Engineer: The target is an AbrB/MazE/SpoVT family DNA-binding domain-containing protein from Paenibacillaceae.
Target sequence: MAVTAKSGKYFYAWSRILADGSFYLPDQALQEYGIHPDSQIILMTGRNTVRGFSVVCKEMIANSPLAAVFASIPQLRQLAVPEGETITFKERTFCWVHLNCNRYFTLPPGTWEQFGLKPGDRLLSLRATHLAFNNLLEGPFIEQAKQIPDLTAYG
Starting binder sequence: MSEEEYFREAMRRVLKRLGLSKEDRRALRRFAKSVGKMSAEEFFDIMDSPLGRKVEKALKEKLKASFISDVSLRYILLVAFEGEEDDE

Analyst: A structure prediction model produced both the complexes and the binding outcomes discussed here; none of them is a laboratory measurement.

Engineer: The first trial makes two replacements in the binder: Lys64 to Gly, in the loop before helix 5, and Leu78 to Tyr, in helix 5. How does the pair fare against the starting design?

Analyst: The pair is predicted to be helpful, so it becomes the current lead. Lys64 only grazes the target's Pro140 and Phe141, and Gly64 keeps just a faint contact with Phe141. Leu78 has no steady partner, whereas Tyr78 rests against the target's Pro65. Elsewhere, binder Glu41 loses its salt bridge with target Lys90, and the backbone of Met47 loses a hydrogen bond to target Arg47. Tyr78's new contact may help, since an aromatic ring suits a proline, but the trial cannot separate the two replacements.

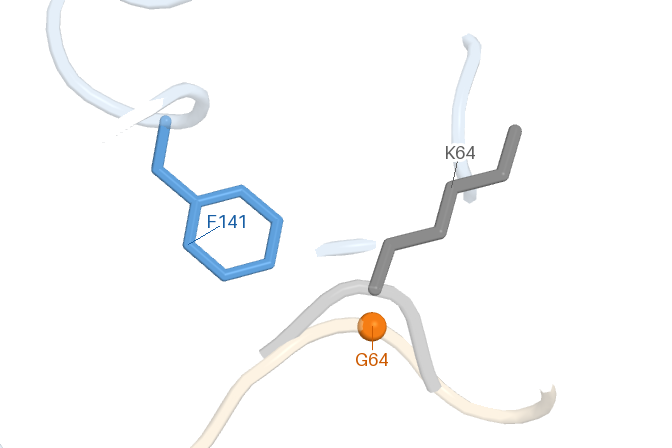
Lys64 to Gly in the binder, with the old side chain gray, the new residue orange and the target's Phe141 blue; the old binder is laid onto the new pose. Throughout, dashed lines are the polar contacts of just the one model drawn; the text counts only contacts that most of the models share.

Engineer: Next come Asp48 to Asn, in helix 3, and Ala65 to Ile, in the loop before helix 5. Does the current lead tolerate them?

Analyst: No, the double variant ranks far lower, and the current lead stays. Asp48 forms salt bridges with the target's Arg47 and Arg92, while Ala65 has no steady contact. With both replaced, the model finds no dependable way to dock the binder. Asn is close to Asp in size but carries no charge, so losing the attraction to two arginines is a likely factor. Ile65 could also contribute.

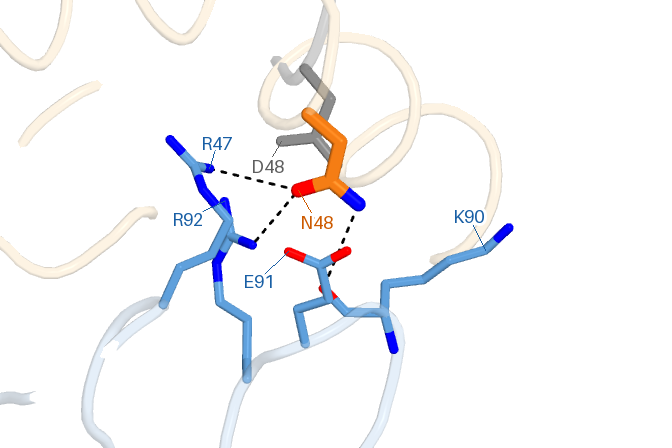
Asp48 to Asn in the binder, near the target's Arg47, Lys90, Glu91 and Arg92.

Engineer: What if Asp48 is changed alone, to Trp?

Analyst: That single replacement is predicted to be very harmful, and it is not carried forward. Again the salt bridges to target Arg47 and Arg92 have nothing to replace them, and the predicted docking becomes unreliable. Trp is bulky as well as uncharged, so size may add to the problem. What Asn and Trp share is the missing negative charge, which probably matters beside these arginines.

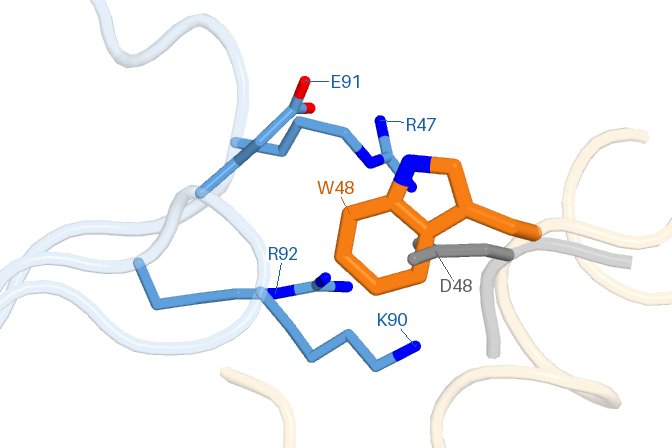
Asp48 to Trp in the binder, laid onto the earlier design's pose, with the target's Arg47, Lys90, Glu91 and Arg92.

Engineer: Moving to helix 5, the next trial replaces Arg74 with His. Where does that land?

Analyst: It scores far above the current lead and takes its place. The local contacts do not explain why. Arg74 lies against the target's Leu66, and His74 touches that leucine only lightly. The whole pose shifts: binder Tyr75 gains a contact with target Thr129, while Tyr78 gives up Pro65. The gain belongs to this one replacement, but its mechanism remains open.

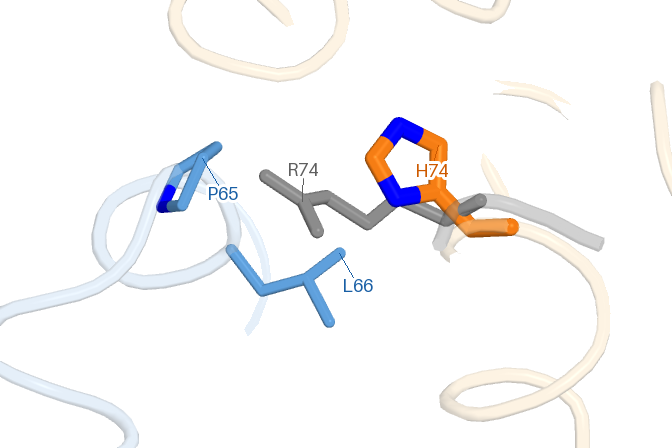
Arg74 to His in the binder, with the target's Pro65 and Leu66.

Engineer: With His74 in place, Lys16 in helix 1 becomes Arg. Is there any effect?

Analyst: The replacement is predicted to be harmless, with binding essentially unchanged, so the current lead remains. Neither Lys16 nor Arg16 has a steady contact with the target. Both side chains are also positively charged, so little changes chemically.

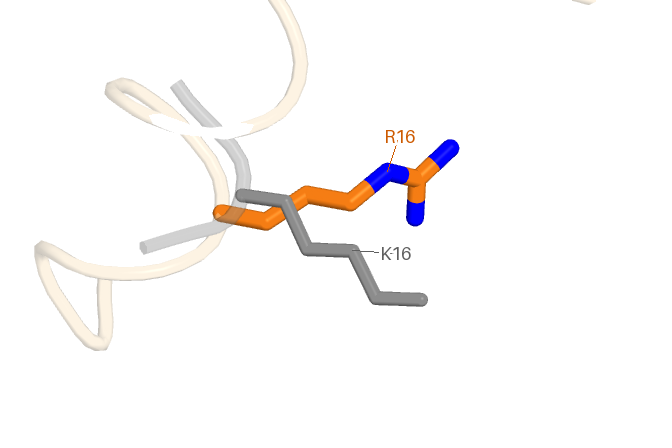
Lys16 to Arg in the binder, at a position with no target residue close enough to be drawn.

Engineer: Now two positions change together: Phe44 to His in helix 3, and Ser72 to Trp in helix 5.

Analyst: Predicted binding is far weaker, and the pair is dropped. In the current lead, Phe44 packs against the target's Phe89, Lys90, Arg92 and Phe94, and Ser72 hydrogen-bonds to Thr129. The variant yields no trustworthy pose. His is smaller and more polar than Phe, which probably suits this partly aromatic surface less well, while Trp is much larger than Ser. Either change could be responsible.

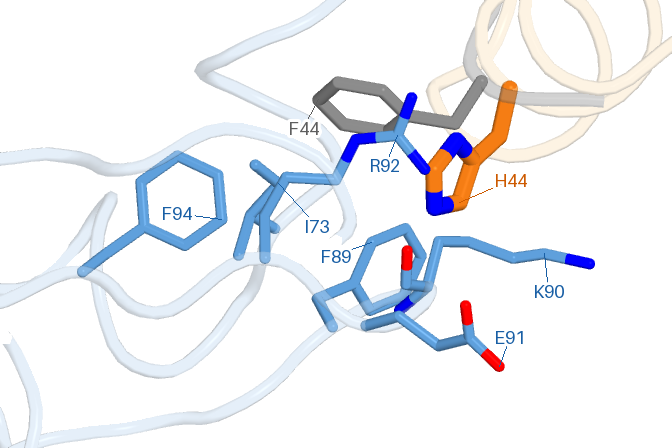
Phe44 to His in the binder, laid onto the earlier design's pose, with the target's Ile73, Phe89, Lys90, Glu91, Arg92 and Phe94.

Engineer: The next trial combines Val35 to Lys, in the loop before helix 3, with Asp70 to Leu, at the start of helix 5.

Analyst: This pair ranks far lower and goes no further. Val35 packs on the target's Pro65 and Leu66, but Lys35 holds no steady contact. Asp70 has a salt bridge with target Arg92; Leu70 instead packs on Phe70, Arg92 and Phe94. The binder's Ala40 and Phe44 also lose some of their contacts. New greasy contacts evidently do not make up for the combined losses, though the share owed to each replacement is unknown.

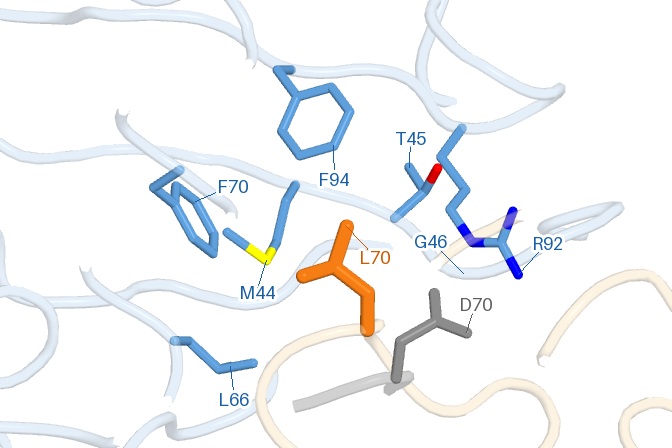
Asp70 to Leu in the binder, with the target's Met44, Thr45, Gly46, Leu66, Phe70, Arg92 and Phe94.

Engineer: Gly64 arrived with the first trial. Suppose it becomes Met?

Analyst: It scores level with the current lead, so nothing is carried forward. Gly64 has only faint contacts with the target's Pro140 and Phe141. Met64 keeps those and adds an equally faint one with Gln144. The longer side chain finds no firm partner, which fits the flat result.

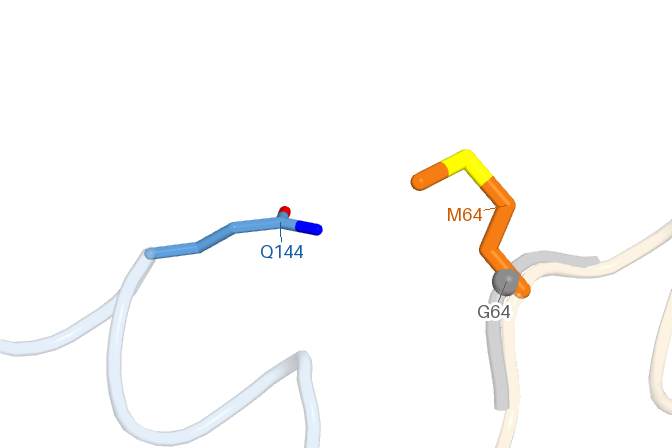
Gly64 to Met in the binder, with the target's Gln144.

Engineer: Back in helix 3, Phe44 becomes Glu, and in helix 4, Glu56 becomes Asp.

Analyst: The two together are predicted to be very harmful, leaving the current lead in place. Phe44's contacts with the target's Phe89, Lys90, Arg92 and Phe94 are at stake, as is Glu56's salt bridge with Arg47. No reliable pose emerges. Asp56 keeps the negative charge on a shorter side chain, whereas Glu44 puts a charge where an aromatic ring was. The change at 44 looks the more drastic, but the trial does not isolate it.

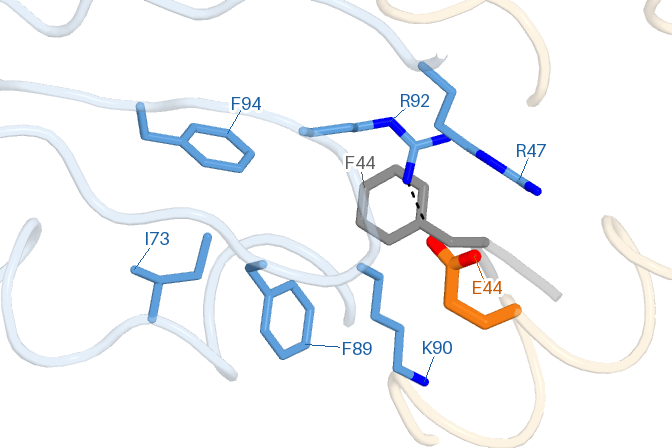
Phe44 to Glu in the binder, with the target's Arg47, Ile73, Phe89, Lys90, Arg92 and Phe94.

Engineer: Another pair in helix 3: Ala40 to Trp and Phe44 to Gln. Does an uncharged residue at 44 do better?

Analyst: Not in this combination, which ranks far below the current lead and is set aside. Ala40 packs on the target's Val69, Ile73 and Phe89, and its backbone hydrogen-bonds to Ser72. Phe44 has its usual aromatic and basic neighbors. The model again fails to settle on a pose. Trp40 may be too large for a place that holds Ala, and Gln44 lacks Phe's ring; the two effects cannot be told apart.

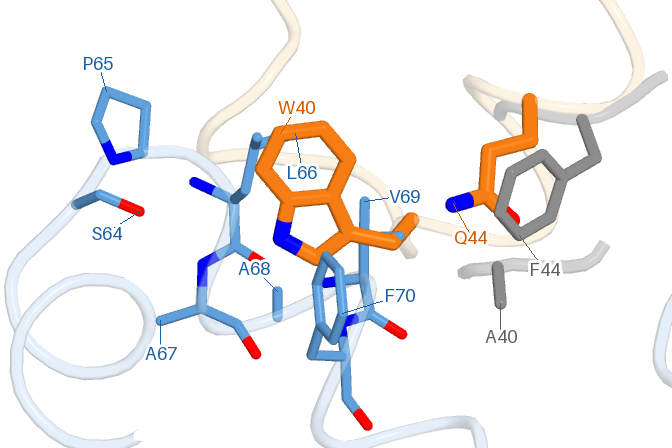
Ala40 to Trp and Phe44 to Gln in the binder, laid onto the earlier design's pose, with the target's Ser64, Pro65, Leu66, Ala67, Ala68, Val69 and Phe70.

Engineer: The next replacements are Lys60 to Leu, in helix 4, and Ser66 to Asp, in the loop before helix 5.

Analyst: Predicted binding is stronger, and this pair becomes the current lead. Lys60 has no steady contact, and Leu60 only skims the target's Asn48. Ser66 touches Glu138, Gly139 and Pro140 lightly; Asp66 packs on Val50 and Pro140, and its backbone hydrogen-bonds to Asn48. Binder Phe7 also gains Thr129, and the Arg53 side chain bonds to the backbone of target Arg47. Asp48 loses its salt bridge with Arg47 but keeps the one with Arg92. The firmer loop contacts may help, though credit stays with the pair.

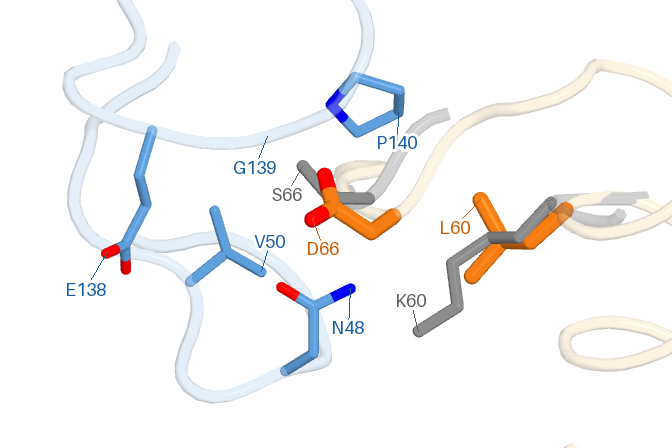
Lys60 to Leu and Ser66 to Asp in the binder, with the target's Asn48, Val50, Glu138, Gly139 and Pro140.

Engineer: Starting from that design, Phe44 becomes Tyr and Asp66 becomes Phe.

Analyst: The pair scores below the current lead and is not kept. Tyr44 retains all four of Phe44's target contacts. Phe66 packs on Gly139 and Pro140 but loses Val50 and the backbone hydrogen bond to Asn48. Binder Met47 and Arg53 lose contacts with target Arg47, while Asp48 regains its salt bridge there. The lost loop contacts are a plausible cause, but Tyr's added polarity at 44 cannot be excluded.

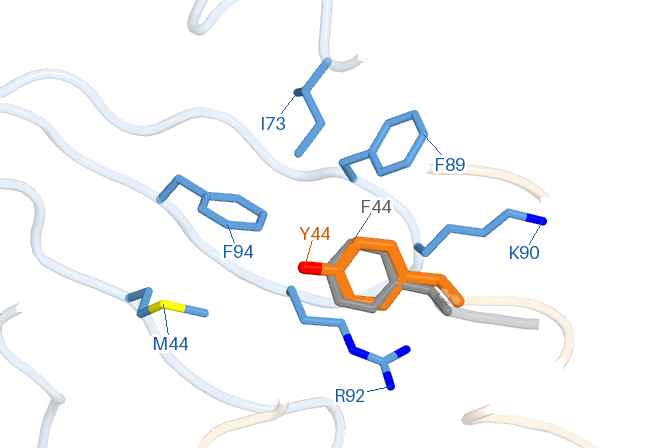
Phe44 to Tyr in the binder, with the target's Met44, Ile73, Phe89, Lys90, Arg92 and Phe94.

Engineer: Two loop positions follow: Gly36 to Asn, before helix 3, and Phe67 to Leu, before helix 5.

Analyst: Predicted binding is weaker, so the current lead stands. Position 36 keeps the same faint contacts with the target's Pro65 and Ala68. Phe67 packs on Gly46, Val50, Gly52, Phe53, Asn134 and Leu136; Leu67 keeps only Leu136. Leu is hydrophobic too, but smaller and not aromatic, so it probably fills this site less well. Asn36 may still play some part.

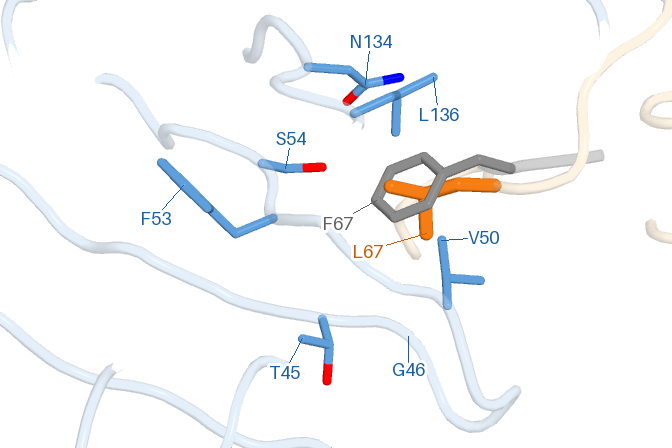
Phe67 to Leu in the binder, with the target's Thr45, Gly46, Val50, Phe53, Ser54, Asn134 and Leu136.

Engineer: What about Met47 to Leu, in helix 3, with Ala65 to Leu, in the loop?

Analyst: Together they are predicted to be very harmful, and neither is carried forward. Met47 packs on target Arg47 and hydrogen-bonds to it through its backbone; Leu47 only brushes Arg47 and Arg92. Ala65 packs on Phe141, while the larger Leu65 touches Lys9, Asn134 and Phe141 weakly. Extra bulk at 65 may fit poorly, but the contacts do not show which replacement does more damage.

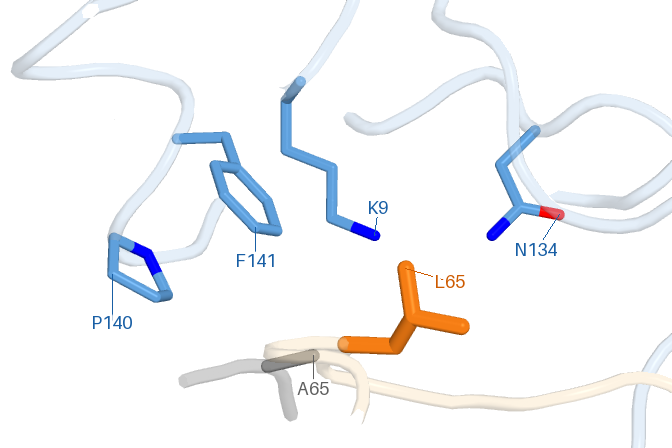
Ala65 to Leu in the binder, with the target's Lys9, Asn134, Pro140 and Phe141.

Engineer: And Glu3 to Thr, in helix 1, together with Phe67 to Ala?

Analyst: This combination ranks far lower, and the current lead is unchanged. Glu3 packs on the target's Arg127, whereas Thr3 packs on Tyr10. Phe67's six contacts vanish, and Ala67 packs only on Thr49. Losing a large hydrophobic side chain is a likely contributor, although the loss of Glu3's charge near an arginine may matter too.

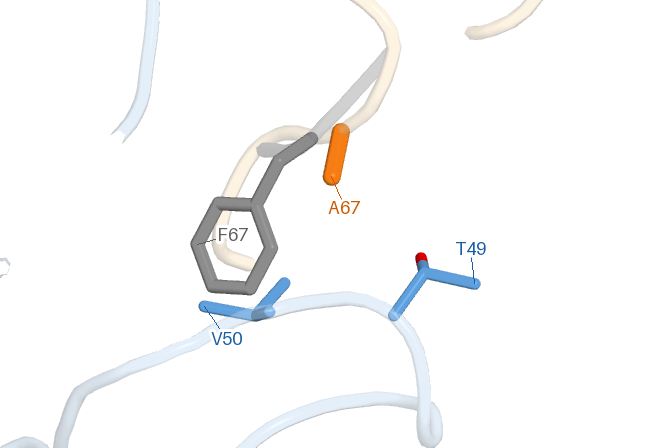
Phe67 to Ala in the binder, with the target's Thr49 and Val50; the old binder is laid onto the new pose.

Engineer: Which design is the overall best?

Analyst: It is the one carrying Lys60 to Leu, Lys64 to Gly, Ser66 to Asp, Arg74 to His and Leu78 to Tyr. It is predicted to bind far better than the starting design, with a confident interface.
Final binder sequence: MSEEEYFREAMRRVLKRLGLSKEDRRALRRFAKSVGKMSAEEFFDIMDSPLGRKVEKALLEKLGADFISDVSLHYILYVAFEGEEDDE

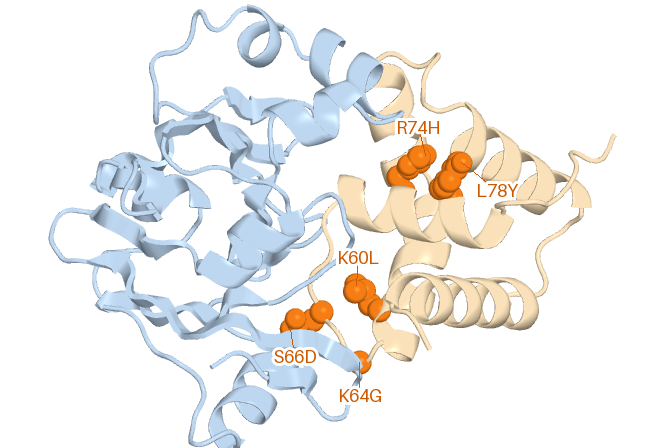
The whole final complex, with the target pale blue, the binder pale orange and the side chains that differ from the start shown as orange spheres.

Engineer: So what does this target want from a binder?

Analyst: The predictions favor acidic side chains facing the target's basic patch. Asp48 has the clearest support: it meets Arg92, and both uncharged replacements fare far worse, one of them on its own. Asp45 pairs with Lys90, Glu56 with Arg47, and Asp70 with both arginines, but 45 is untested and the other two changed only in company. More salt bridges are not automatically better, since Asp48 regains Arg47 in several weaker variants.

Engineer: And the hydrophobic positions?

Analyst: They favor Phe44 against Phe89 and Phe94, and Phe67 in the site around Val50, Phe53 and Leu136. Every replacement tried at either position ranks lower, though always with a partner. Val35 and Ala40 appear to suit their hydrophobic neighbors, with the same caution. At 65, small Ala is the safer choice, as both larger residues appear in much weaker pairs.

Engineer: What about the rest?

Analyst: Asp66 looks favorable through its loop contacts, and Ser72 suits Thr129, but neither is isolated. His74 is clearly preferred over Arg, for reasons the contacts leave open. Positions 16 and 64 tolerate the single changes tried. What the predictions advise against is removing the charge at 48, and, less certainly, putting polar or charged residues at 44, shrinking 67, or adding bulk at 40, 65 or 72.